Side-chain changes in a minibinder against an Ideonella phosphodiesterase

An aromatic phenylalanine on one strand of the target, RNA 2',3'-cyclic phosphodiesterase from Ideonella, lies beneath a helix of the starting minibinder, in a site bordered by arginine-rich loops. Every structure and binding effect described here is a computational prediction, not a measurement.

The target sequence is: MPDARLFLALVPDEDTTRAIVAWQRRCTWPEDARIYRRDDLHITLLFLGAVPRATVGDLVPQLNVPAPRLQLELSLTHVETWPRAGVAVLAPTSIPEELQVLHAALATAATQAGFALEPRTYQPHVTVARTRMAAPGAQVDGPLTWRSEGYVLMESNQGYRVIHRYG

The 64-residue starting binder is: LEEFLRRYRDNPALVDLLREIYRAFRREGEAAIRRYLQSPDVHAPPEIFFAFQDHAVYLRRERQ

Here is the predicted structure of the unmutated complex.
């Protein structure tokens, strides 16, 4: 069986989803842009990598960390285009302490579970489109509030699928 | 290289990035892989991250 390609993520609540989709529709995208679907919107917390599928069941409880609260809020304040990645993202100006604590706790739990994590600065973002060009006229008029409950273990396999929900 | 990249032909930005990493790896070896891991380009979205990981395995095999 092929390995599971796993990561931990926040998925948006329904109000957040509607707000992002409405924002995506207000943007003028280049003709070759691929707009991310509502079901693909997420904020990555931590990449885990490829794991044998037989071990996923044992991994699930090892990644259960205390969250400061069930609902996390984040203010998405601007769009960035990352031309080398070929994406446009919604990004915050500042990272809430609750998100920093959650990310650090998950990194610790993943290390204890045997993952070799690469040190890097955590840059939370929401990928909203595949495009190599700036999204002309795409602005965030006032902050777009992200709300999510708990976090999830996701698999990347020709799309994204939730394996387990925490909290 | 071109055979490996063919799997990503629907994402030209990713193909260009992987070619860039290939050239850097030929000059710098493993230091290139570590440097690109610090870049946000390989951490958004998940499919780019996993393509980068597959590429690193490919590069290491080609060197041996």
């Amino acid at each position: 069986m092929p390995d599971a390609r796993l990561f931990l993520a926040l998925v948006p609540d329904e109000d957040t989803t509607r707000a992002i989709v409405a924002w995506q529709r207000r943007c003028t995208w280049p003709e070759d842009a691929r707009i991310y679907r509502r079901d693909d919107l997420h904020i990555t917390l931590l990449f885990l990598g490829a794991v044998p599928r037989a071990t996923v069941g044992d991994l699930v409880p090892q990644l259960n960390v205390p969250a400061p609260r069930l609902q996390l809020e984040l203010s998405l304040t601007h769009v960035e285009t990352w031309p080398r990645a070929g994406v446009a993202v919604l990004a915050p100006t500042s990272i809430p302490e609750e998100l920093q604590v959650l990310h650090a706790a998950l990194a610790t739990a993943a290390t204890q579970a045997g993952f070799a994590l690469e040190p890097r600065t955590y840059q939370p973002h929401v990928t909203v489109a595949r495009t190599r060009m700036a999204a002309p006229g795409a602005q965030v008029d006032g902050p777009l509030t992200w709300r999510s409950e708990g976090y999830v273990l996701m698999e990347s396999n020709q799309g994204y699928r939730v394996i387990h929900r925490y909290g | 290289l071109e055979e490996f990249l063919r799997r990503y032909r629907d994402n030209p930005a990713l193909v260009d990035l992987l070619r860039e990493i290939y050239r850097a790896f030929r000059r710098e070896g493993e230091a290139a892989i570590r440097r690109y891991l610090q870049s946000p380009d390989v951490h958004a979205p998940p499919e780019i991250f996993f393509a980068f990981q597959d590429h690193a395995v490919y590069l290491r095999r080609e060197r041996q």

Each variant is built from, and compared with, the best design so far, called the template.

The first change is E47D. Binder Glu47 hydrogen-bonds to target Tyr36 and Tyr160 and forms a salt bridge with Arg130. The binder bearing E47D is predicted to stick far worse than the template, and no reliable complex emerges. Aspartate keeps the charge but is one methylene shorter, so it probably cannot reach the same partners.

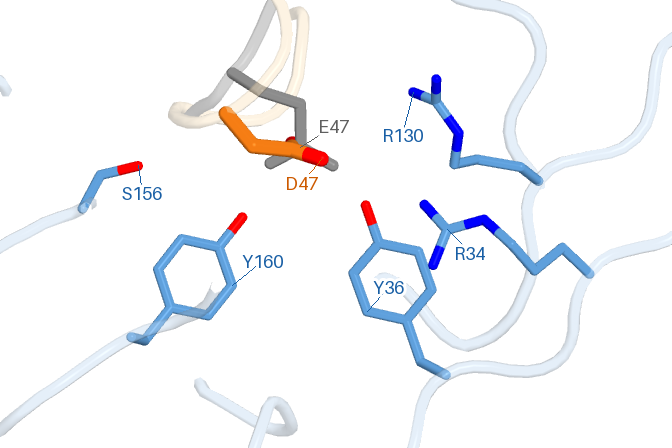
E47D near target Tyr36, Arg130 and Tyr160, with the old side chain gray, the new one orange and target residues blue. Only one of the repeated predictions is pictured each time, with dashes for its possible hydrogen bonds; the text counts only contacts that most of the models share.

R26A removes an arginine in the binder's second helix that has no stable contact with the target. The sequence containing it is predicted to bind more tightly and becomes the template. Ala26 makes no contact either, and binder Glu47 loses its salt bridge, so the contacts do not explain the gain.

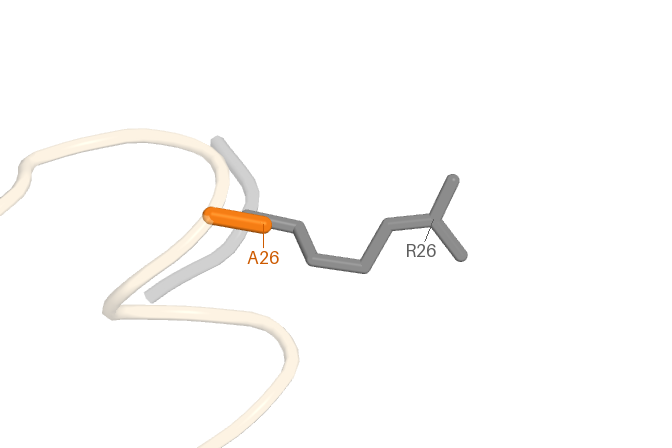
R26A, with no target residue close enough to be drawn.

D10F replaces a binder loop aspartate whose backbone hydrogen-bonds to target Arg130. For this variant, the modelled interface binds worse. Phe10 finds no lasting partner, and binder Asn11 also leaves Arg130; the bulky ring may disturb the shape of the loop.

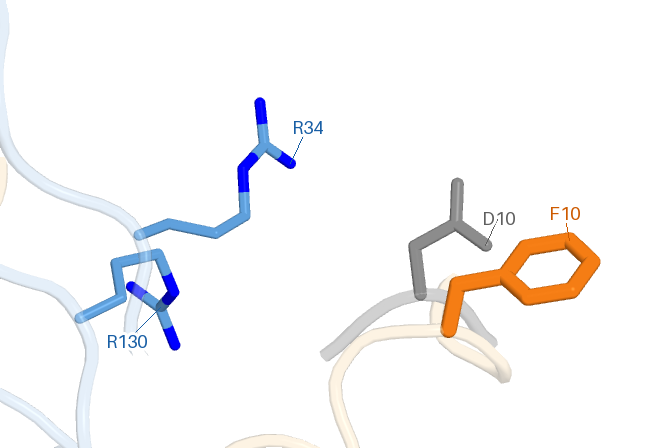
D10F near target Arg34 and Arg130.

L37G and P40K come together. Binder Leu37 rests against target Glu118, and Pro40 against Trp82. The binder bearing both is predicted to stick better than the template and replaces it. Gly37 only grazes Glu118 and Arg120, while Lys40 lies against Trp82 and reaches Gln123. Lysine's long chain plausibly suits the indole face, although this variant cannot separate the two changes.

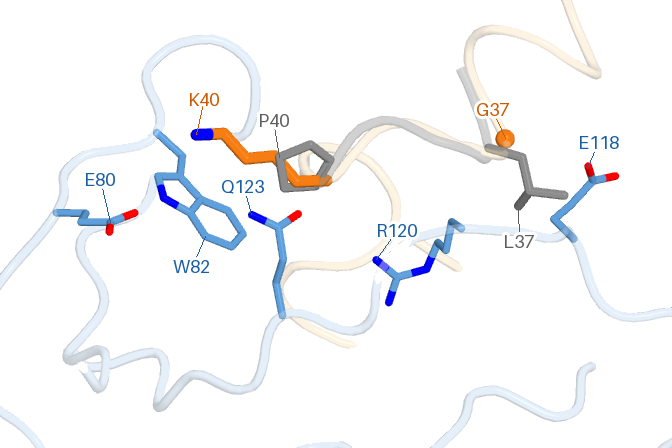
P40K and L37G near target Trp82, Glu118, Arg120 and Gln123.

N11L and Q38L exchange two binder amides for leucines. Asn11 leans on target Arg130, and Gln38 brushes the loop from Glu118 to Arg120. The sequence containing them is expected to bind far more loosely and has no dependable placement on the target. Leucine may be ill suited to these charged surroundings, but either change could be responsible.

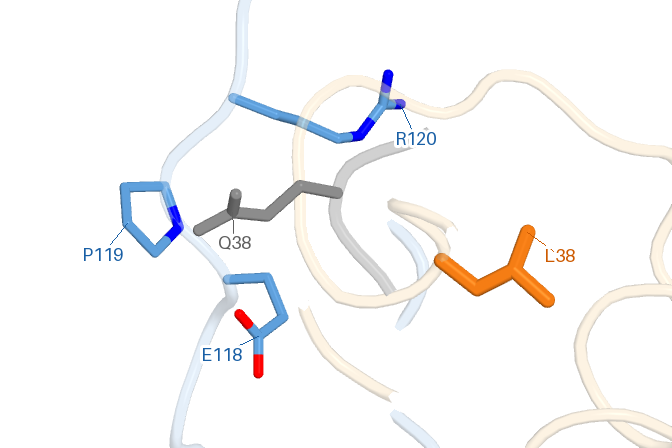
Q38L, laid onto the template's pose, near target Glu118, Pro119 and Arg120.

F49H alters the binder ring that lies against target Phe47. For this variant, the computed interface binds far worse. His49 still meets Phe47, but binder Asp41 loses its hold on target Ala85, and Ala44 trades a backbone hydrogen bond to His125 for simple contact. The smaller, more polar ring probably covers Phe47 poorly and lets neighbouring contacts shift.

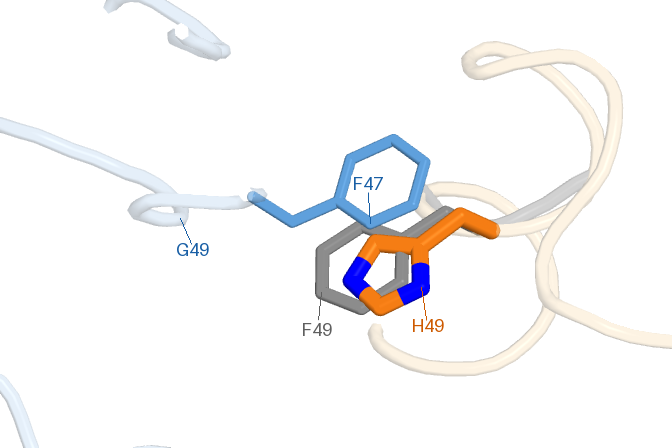
F49H near target Phe47 and Gly49.

P45A changes a binder loop proline that sits against target Val87. The binder bearing it is predicted to stick better and becomes the template. Ala45 only skims target Tyr36 and Phe47, but the backbone of binder Ala44 gains a hydrogen bond to Thr127, Gln38 bonds to the Pro119 backbone, and Glu47 recovers its salt bridge with Arg130. Removing the rigid ring probably lets the loop settle against the target's strands.

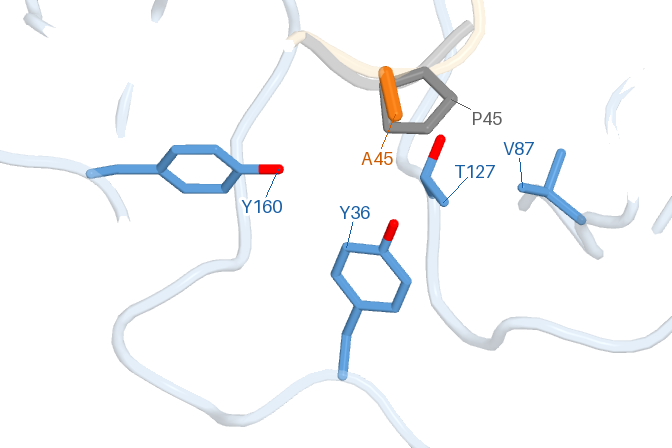
P45A near target Tyr36, Val87, Thr127 and Tyr160.

D16M removes a binder aspartate that forms a salt bridge with target Arg132. The sequence containing it binds with essentially unchanged predicted tightness, and the template stays. Met16 hardly reaches Arg132, which suggests that this charge pair contributes little.

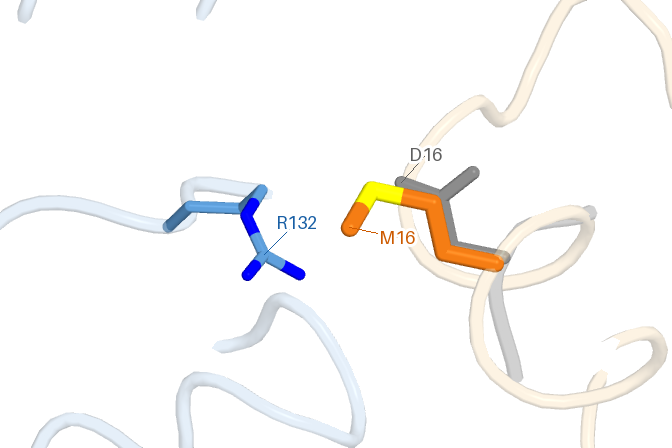
D16M near target Arg132.

L17E is paired with H43Y. Binder Leu17 grazes target Arg84, while His43 contacts Phe47 and Arg120 and hydrogen-bonds to the latter. For this variant, the modelled interface binds worse. Glu17 pairs with Arg84, but binder Glu20 loses its own bridge to that arginine. Tyr43 keeps the packing without the hydrogen bond. That lost bond or the added charge at position 17 could account for the decline.

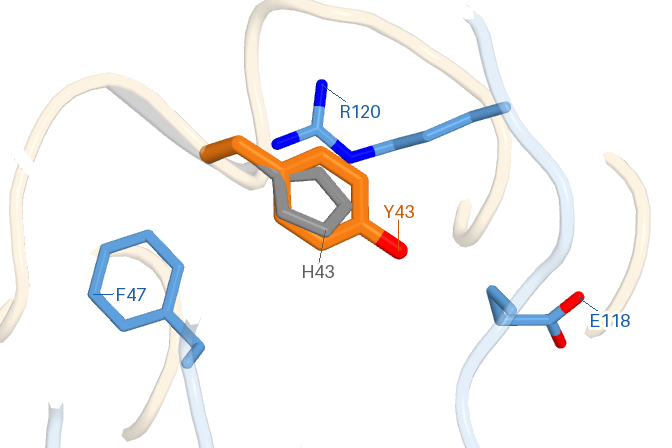
H43Y near target Phe47, Glu118 and Arg120.

A13Q and S39G alter binder residues that respectively rest against target Arg132 and brush Arg120. The binder bearing both is predicted to stick about as well as the template, which is retained. Gln13 extends to target Gly86, and Gly39 stays marginal. The bond from binder Asp41 to Ala85 and the Glu47 salt bridge both disappear, so neither seems essential, unless new contacts compensate.

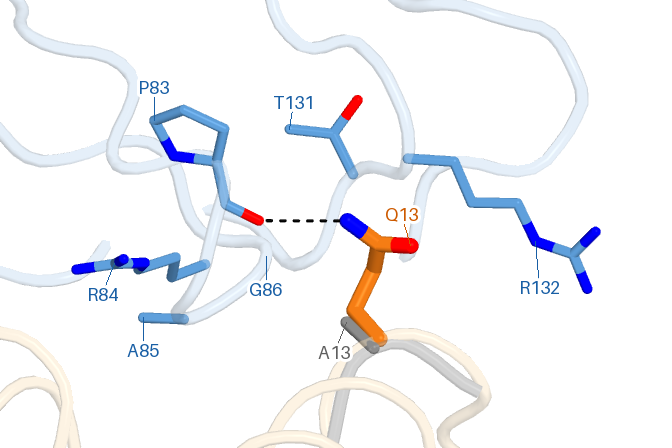
A13Q near target Arg84, Gly86 and Arg132.

E47I returns to the binder glutamate that engages target Tyr36, Tyr160 and Arg130. The sequence containing it is predicted to bind far more loosely, with no trustworthy pose. Isoleucine cannot accept hydrogen bonds from the tyrosines. Taken with E47D, this implies a need for both reach and a polar tip.

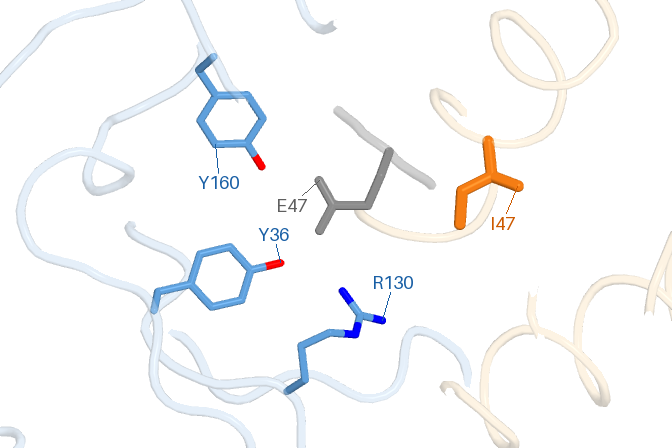
E47I, laid onto the template's pose, near target Tyr36, Arg130 and Tyr160.

F49Y adds a hydroxyl to the binder ring lying on target Phe47. For this variant, the computed interface binds no differently, and the change is not kept. Tyr49 preserves that contact and hydrogen-bonds to target Glu118, as does binder Gln53. Set beside F49H, this suggests that the six-membered ring matters, while the extra bonds may only replace bonds to water.

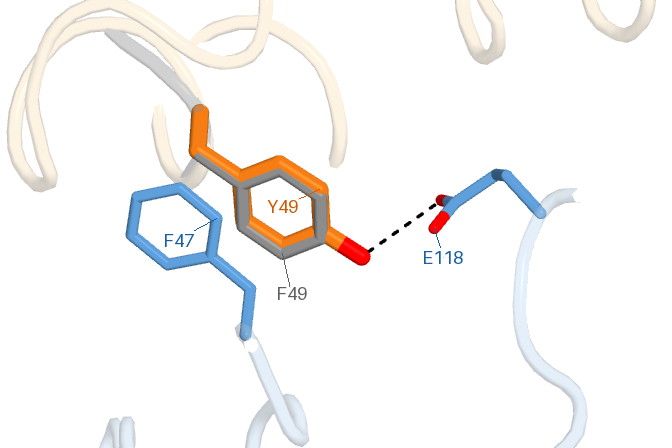
F49Y near target Phe47 and Glu118.

D41I accompanies P46R. Binder Asp41 contacts target Arg84 and Ala85 and hydrogen-bonds to the Ala85 backbone; Pro46 nestles among Phe7, His42, Phe47 and Tyr160. The binder bearing both is predicted to stick far worse, and no convincing complex forms. Arginine is probably too large and charged for that aromatic pocket, and isoleucine cannot make the side-chain hydrogen bond, but their effects are not separated.

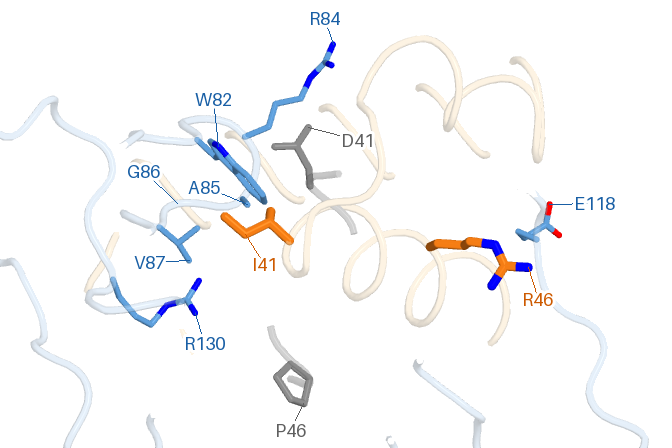
P46R and D41I, laid onto the template's pose, near target Trp82, Arg84, Ala85 and Arg130.

G37L restores leucine where the binder's glycine just brushes target Glu118 and Arg120. The sequence containing it is expected to bind with about the same tightness, so glycine remains. Leu37 again rests against Glu118. The indifference of this position points to P40K as the likelier source of the earlier joint gain.

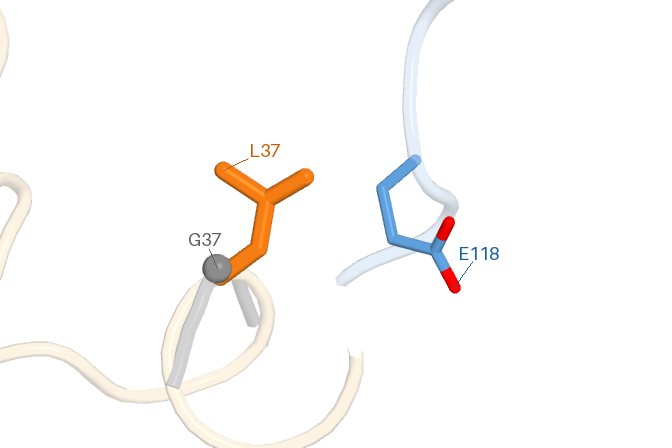
G37L near target Glu118.

E20D and D41N both lie near target Arg84. Binder Glu20 forms a salt bridge with it, and Asp41 contacts it while bonding to the Ala85 backbone. For this variant, the modelled interface binds no differently, and the template stands. Asp20 keeps the bridge and Asn41 keeps the aspartate's contacts, so position 41 apparently does not need a charge.

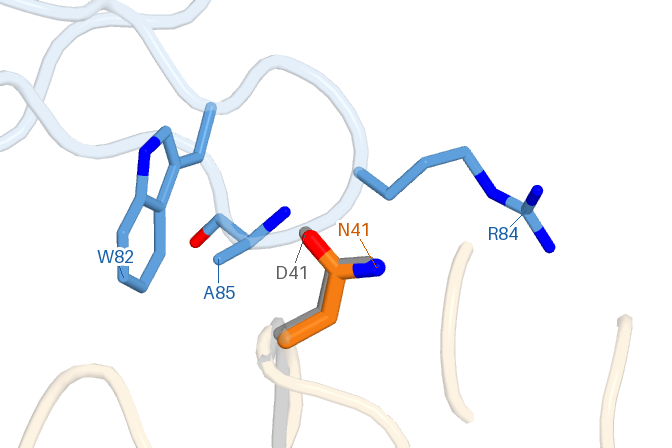
D41N near target Trp82, Arg84 and Ala85.

S39I comes with D54E. Binder Ser39 lightly touches target Arg120, and Asp54 forms a salt bridge with Arg5. The binder bearing both is predicted to stick about as well as the template, and neither is adopted. Ile39 merely grazes Arg84, while Glu54 keeps the bridge, perhaps because the flexible arginine accommodates either length.

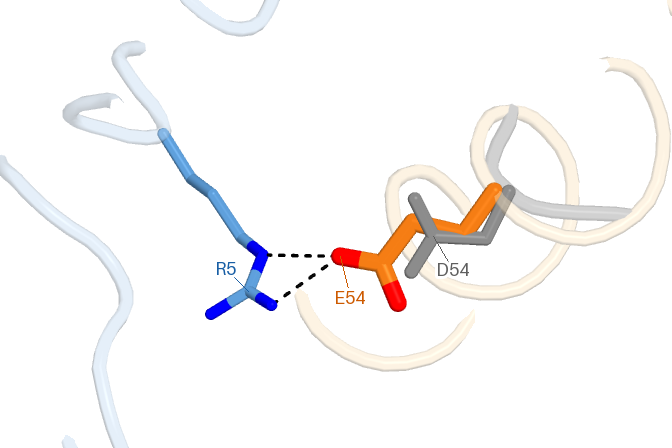
D54E near target Arg5.

E20D alone shortens the binder glutamate paired with target Arg84. The sequence containing it binds with little change in predicted tightness and is not kept. Here Asp20 scarcely touches Arg84, which instead hydrogen-bonds to the binder's own Tyr36, and the bridge from binder Glu47 to Arg130 also lapses. These charge pairs appear dispensable or replaceable.

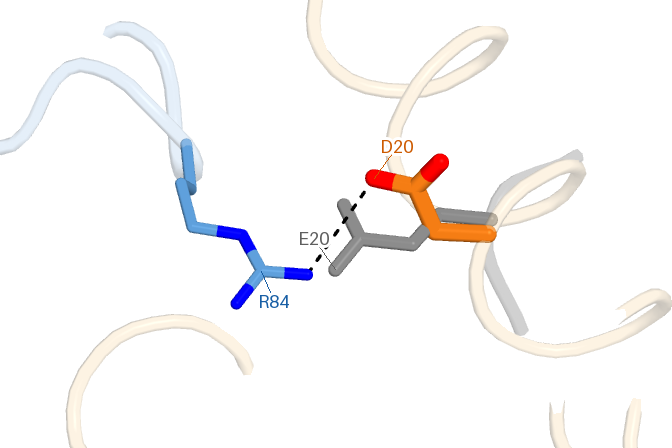
E20D near target Arg84.

The best design carries R26A, L37G, P40K and P45A. It is predicted to bind far better than the starting binder, and its interface is modelled with confidence.

Its sequence is: LEEFLRRYRDNPALVDLLREIYRAFAREGEAAIRRYGQSKDVHAAPEIFFAFQDHAVYLRRERQ

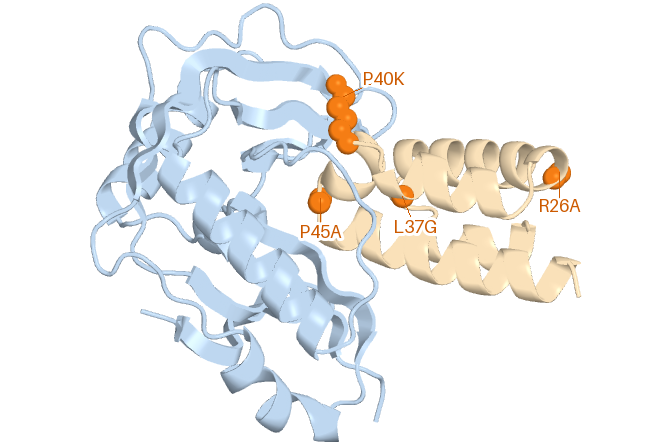
The final complex, with the target pale blue, the binder pale orange and the side chains that differ from the start as orange spheres.

The predictions favor an interface centred on the binder's fifth helix and the loop before it. Position 47 wants glutamate, long and polar enough to bond to target Tyr36 and Tyr160, and position 49 wants phenylalanine or tyrosine against target Phe47. Alanine is preferred to proline at 45, and to arginine at 26, away from the interface. Pro46 in its aromatic pocket, Lys40 on target Trp82, His43 by Arg120, and aspartate or asparagine at 41 are worth keeping, although the evidence for them comes from paired changes. Binder Phe50 contacts target Arg5, Leu6, Gly49 and Ser156 but remains untested.

Binder positions 13, 16, 20, 37, 39 and 54 tolerate the changes tried, and individual salt bridges to the surrounding arginines seem to count for little. The predictions disfavor aspartate or isoleucine at 47, histidine at 49 and phenylalanine at 10, along with the pairs N11L with Q38L, L17E with H43Y, and D41I with P46R.